A binder for this site on a gammaproteobacterial host attachment protein faced a mixed chemical problem: greasy side chains to cover, charged ones to pair, and loop backbone whose polar groups needed partners if they lost water.

Target sequence: MKMMTVLVADASEAKVFSAENRHATLSEIKHIKNPTGHLLEQELTSDTPGRIMSRGGGSHNYQTAETHKHHDEVAFASLVIRFLRDLYETQSLGNLVILAAPDFLGELRKLMPANIKKHIILEKPRDLVAMEKQEIQAHLHGYFQSEFLNG

Starting binder, a helical miniprotein of 90 residues: SEEAEKKFQEIIDEVEDLYQIQLFLRDNGYKEMLKEFRDLVKKARKDKKARKELIKLLKRIYKVVSEEGDEDLREELEELKEIIEKMEAL

Every structure here, and every gain, loss or tie, was estimated by computation rather than measured. Each round mutated the baseline, the best design so far.

## Round 1

Y19W, Q20M and R26E altered binder helix 2. Tyr19 had hydrogen-bonded to target Arg22 and lain against Asn95, Ile121, Phe144 and Phe148. Gln20 had bonded to the target's Lys118 backbone, and Arg26 had grazed Glu147.

The variant ranked far worse, with no reliable placement on the target. Tryptophan may have been too bulky, though the other mutations could share the blame.

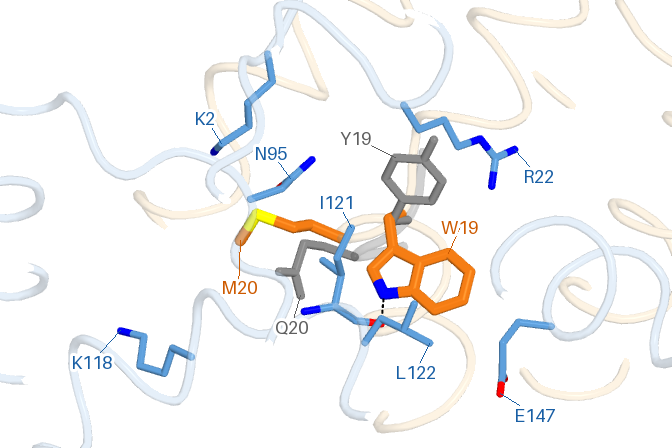
Y19W and Q20M, with old side chains gray, new ones orange and target residues, including Arg22, Lys118 and Ile121, blue. These views use one predicted model apiece and draw its polar contacts as dashes; some don't hold up in repeat predictions, and the text doesn't count them.

## Round 2

Q9L, Q22R, L23I and R74A came next. Binder Gln22 and Leu23 had rested on target Phe148, with Leu23 also reaching Ile121; Gln9 and Arg74 had no lasting contacts.

This set ranked worse. Binder Arg22 added a hydrogen bond to the Phe148 backbone, but Ile23 and Arg38 no longer lay against that residue. Poorer coverage of the ring probably outweighed the bond.

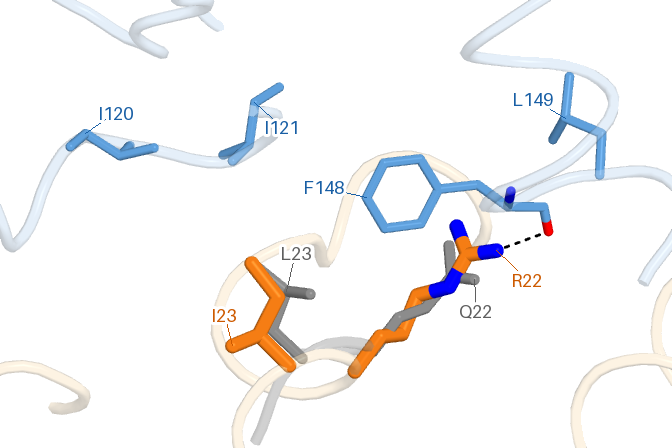
L23I and Q22R beside target Ile121 and Phe148.

## Round 3

K35T and K42E changed helix 3, where binder Lys35 had no steady partner and Lys42 only brushed target Leu149.

The ranking was essentially unchanged, and the baseline stayed. Thr35 found no partner and Glu42 merely skimmed target Asn150, suggesting that both were peripheral.

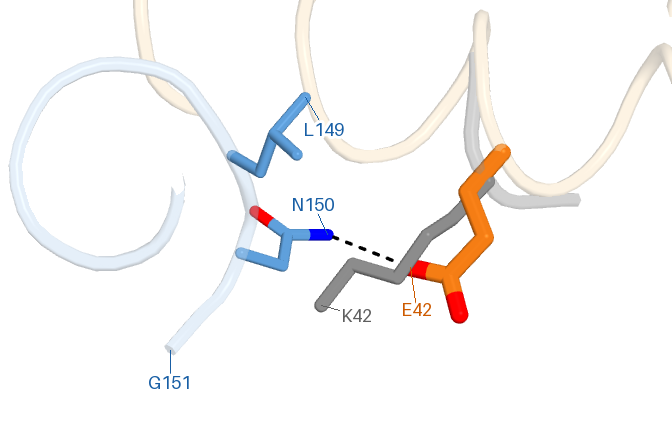
K42E near target Leu149 and Asn150.

## Round 4

Q20H and Q22V replaced the binder glutamines that had bonded to the target's Lys118 backbone and leaned on Phe148, respectively.

The pair ranked better and became the baseline. His20 hydrogen-bonded to target Asn95 and lay against His119 and Ile121, while Val22 kept the Phe148 contact. A ring offering both polar bonding and packing, with a compact hydrophobic neighbour, plausibly suited this mixed surface.

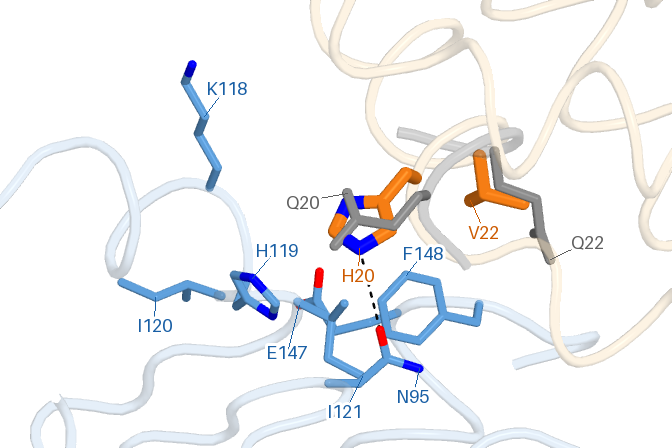
Q20H and Q22V with target Asn95, His119, Ile121 and Phe148.

## Round 5

V22E, F37K and E79F were combined. Binder Val22 had touched target Phe148, Phe37 had no steady partner, and Glu79 had formed a salt bridge with target Lys2.

The result ranked worse. Glu22 still met Phe148, and Phe79 traded the bridge for contact with target Met1. Placing a charge beside an aromatic face, or losing the ion pair, may have been costly.

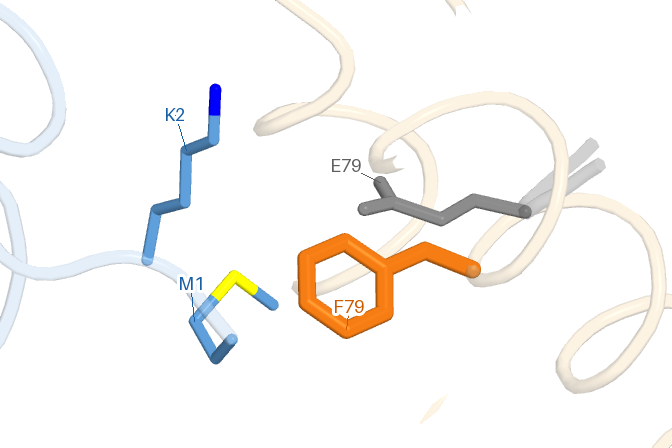
E79F near target Met1 and Lys2.

## Round 6

E16D and D17N modified helix 1. Both original acids had paired with target Arg22, and Glu16 had also touched Leu149.

Together they ranked worse. Asp16 kept its bridge but left Leu149, neutral Asn17 lay against target Met1, and binder Glu79 lost its bridge to Lys2. Weaker charge pairing was a possible cause.

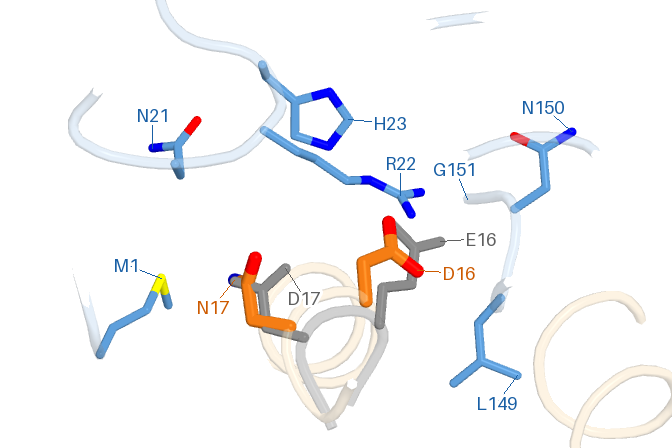
E16D and D17N near target Met1, Arg22 and Leu149.

## Round 7

E2K, I12L, D13R and R38K went in together. Only binder Arg38 had held steady contacts, bonding to the target's Glu147 backbone and touching Leu149.

The combination ranked better and was carried forward. Leu12 reached target Gly151, Arg13 hydrogen-bonded to His23, and Lys38 retained Leu149. Binder Glu16 and Asp17 lost their bridges to target Arg22, with Glu16 now engaging His23, Asn150 and Gly151. This new hold on the target's tail may have helped, though no mutation was isolated.

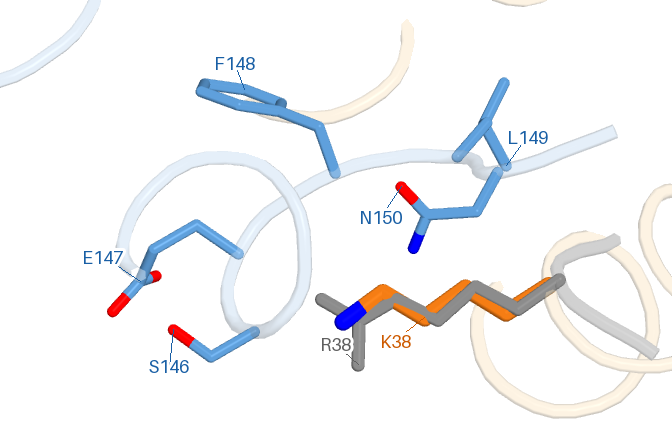
R38K beside target Glu147 and Leu149.

## Round 8

R13K, Y19W, V22A and R26M followed. Binder Arg13 had bonded to target His23, Tyr19 had filled its site by Ile121 and Phe144, Val22 had covered Phe148 and Leu149, and Arg26 had skimmed Glu147.

A far worse ranking resulted, and the complex could not be modelled with confidence. Enlarging position 19 while shrinking 22 may have spoiled the hydrophobic fit.

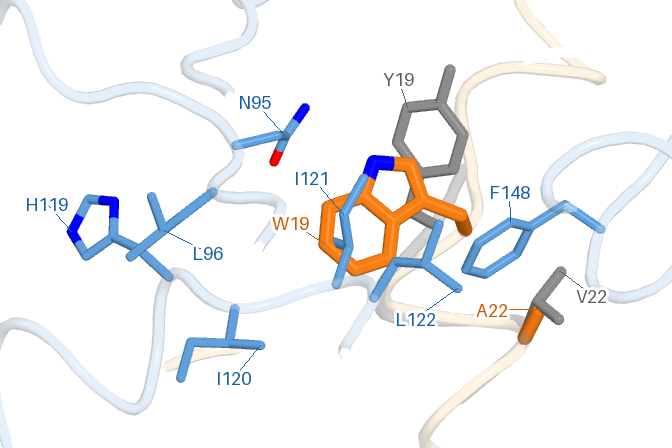
Y19W and V22A, laid onto the earlier design's pose, near target Ile121 and Phe148.

## Round 9

V15D, V22A and R26N spanned two helices. Binder Val15 had brushed target Leu149, Val22 had covered Phe148 and Leu149, and Arg26 had lightly touched Glu147.

These ranked far worse, leaving the binder's position uncertain. Less nonpolar cover and a new charge near Leu149 were plausible causes.

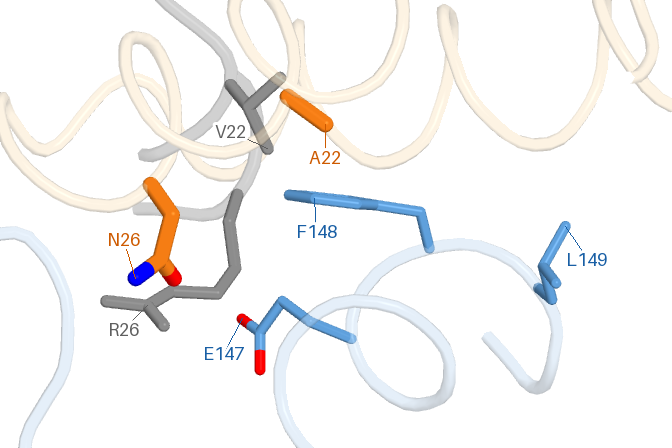
V22A and R26N near target Glu147, Phe148 and Leu149.

## Round 10

E16D and D17N returned, now with R45K. Binder Glu16 had engaged target His23, Asn150 and Gly151; Asp17 had only grazed Met1 and Arg22; Arg45 had rested on Gly151.

The trio ranked better, becoming the baseline. Asp16 kept the hydrogen bonds to His23 and the Gly151 backbone, Asn17 met Met1, and Lys45 added a bond to the Asn150 backbone. Unlike in round 6, there were no Arg22 bridges to lose, which may explain the reversal, although R45K could also account for it.

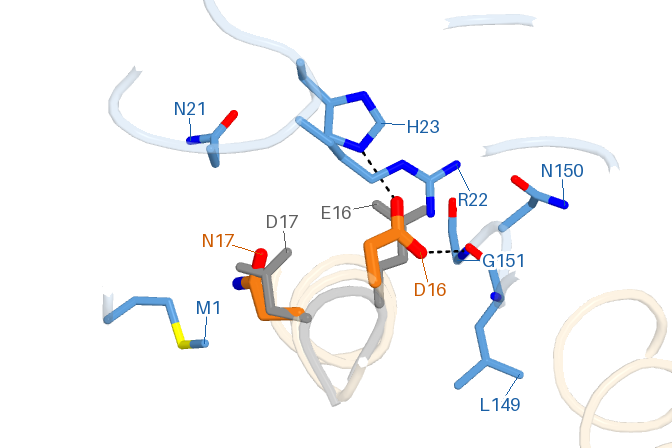
E16D and D17N with target Met1, Arg22, His23 and Gly151.

## Round 11

V15F, N17Q and K38R each enlarged a binder side chain. Val15 had touched target Leu149, Asn17 had touched Met1, and Lys38 had skirted Ser146 through Leu149.

The design ranked far worse. Phe15 and Arg38 both contacted Leu149, but Val22 lost it, Gln17 left Met1, and Asp16 lost its His23 bond while gaining a bridge to Arg22. Crowding may have displaced the target's tail.

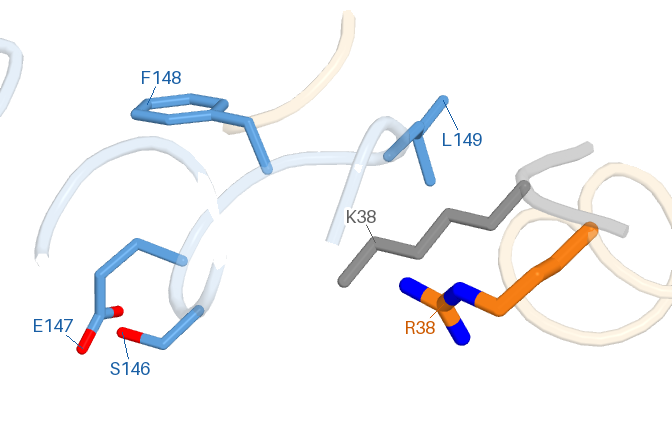
K38R beside target Ser146 through Leu149.

## Round 12

V22L, V41I, D72Q and E75D were applied. Binder Val22 had covered target Phe148 and Leu149, Val41 had brushed the tail, and Asp72 and Glu75 had formed salt bridges with Lys118 and Lys2, respectively.

The outcome ranked far worse, without a dependable model of the complex. Neutralizing one acid and shortening the other may have undone the bridges; extra bulk was another candidate.

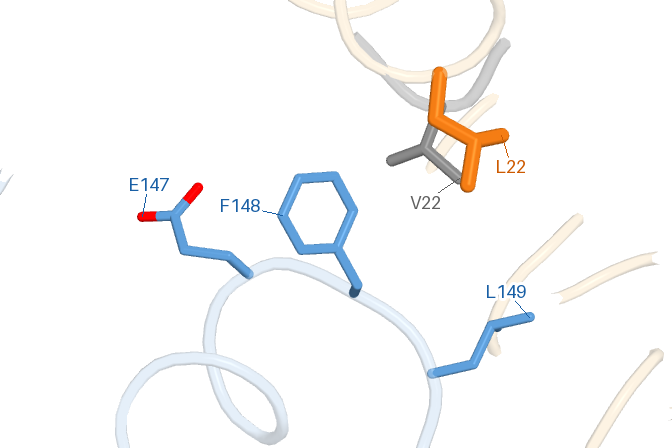
V22L near target Phe148 and Leu149.

## Round 13

N17D, Y19F and L23F came together. Binder Asn17 had touched target Met1, while Tyr19 and Leu23 had shared Ile121 and Phe148.

They ranked far worse, and no trustworthy arrangement emerged. The missing tyrosine hydroxyl or a crowded position 23 might have been responsible.

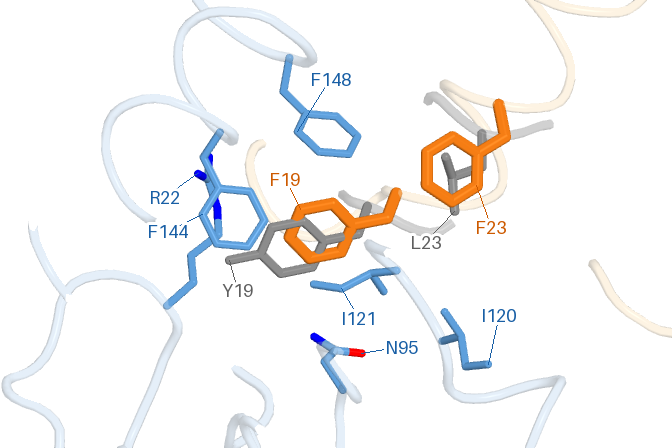
Y19F and L23F near target Ile121, Phe144 and Phe148.

## Round 14

H20Q was paired with F37Y. Binder His20 had engaged target Asn95, His119 and Ile121, and Phe37 had lain against Leu149.

This pair ranked far worse. Gln20 reverted to its Lys118 backbone bond and gave up the histidine's contacts, while Tyr37 kept Leu149. That echoed round 4 in favoring histidine, though the added hydroxyl at 37 may also have hurt.

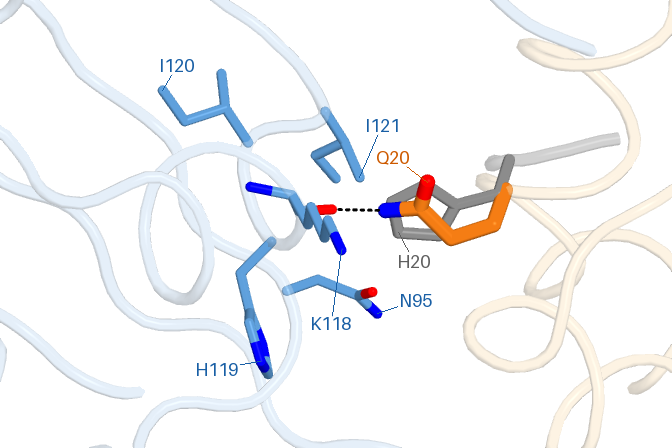
H20Q with target Asn95, Lys118, His119 and Ile121.

## Round 15

L12I, R13E, Y19F and L34Y were introduced. Binder Leu12 had rested on target Gly151, Arg13 had grazed it, Tyr19 had occupied its site by Asn95, and Leu34 had no steady partner.

The variant ranked far worse. Tyr34 bonded to the target's Glu147 backbone, but Phe19 lost Asn95, Ile12 left Gly151, and Asp16 lost His23 and Asn150. Both the tyrosine site and the hold on the tail had apparently loosened.

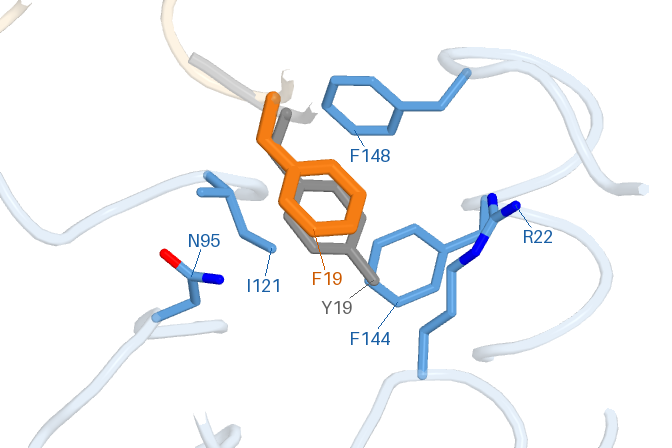
Y19F among target Arg22, Asn95, Ile121, Phe144 and Phe148.

## What the predictions favored

The best design came from round 10. It carried E2K, I12L, D13R, E16D, D17N, Q20H, Q22V, R38K and R45K, and ranked far better than the start, with a confidently predicted interface.

Final binder: SKEAEKKFQEILREVDNLYHIVLFLRDNGYKEMLKEFKDLVKKAKKDKKARKELIKLLKRIYKVVSEEGDEDLREELEELKEIIEKMEAL

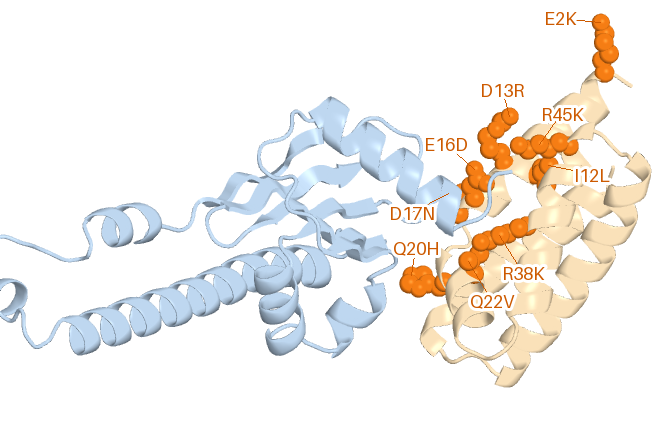
The final complex, with the target pale blue, the binder pale orange and side chains differing from the start as orange spheres.

At the centre, the predictions favored binder Tyr19 against target Arg22, Asn95, Ile121, Phe144 and Phe148, with His20 bonding to Asn95. Modest aliphatic side chains, binder Val15, Val22 and Leu23, joined Phe37 in covering the patch formed by target Ile121, Phe148 and Leu149.

At the rim, they favored binder Asp16 and Lys45 hydrogen-bonding to the tail's backbone, with Leu12 against target Gly151. Binder Asp72, Glu75 and Arg26 supplied opposite charges to target Lys118, Lys2 and Glu147, respectively.

Changes to avoid, by these predictions, included tryptophan or phenylalanine at binder position 19, replacing Leu23, a charged, smaller or larger substitute for Val22, and added bulk or charge at 15. Each was tested alongside other mutations, so its individual cost remained uncertain.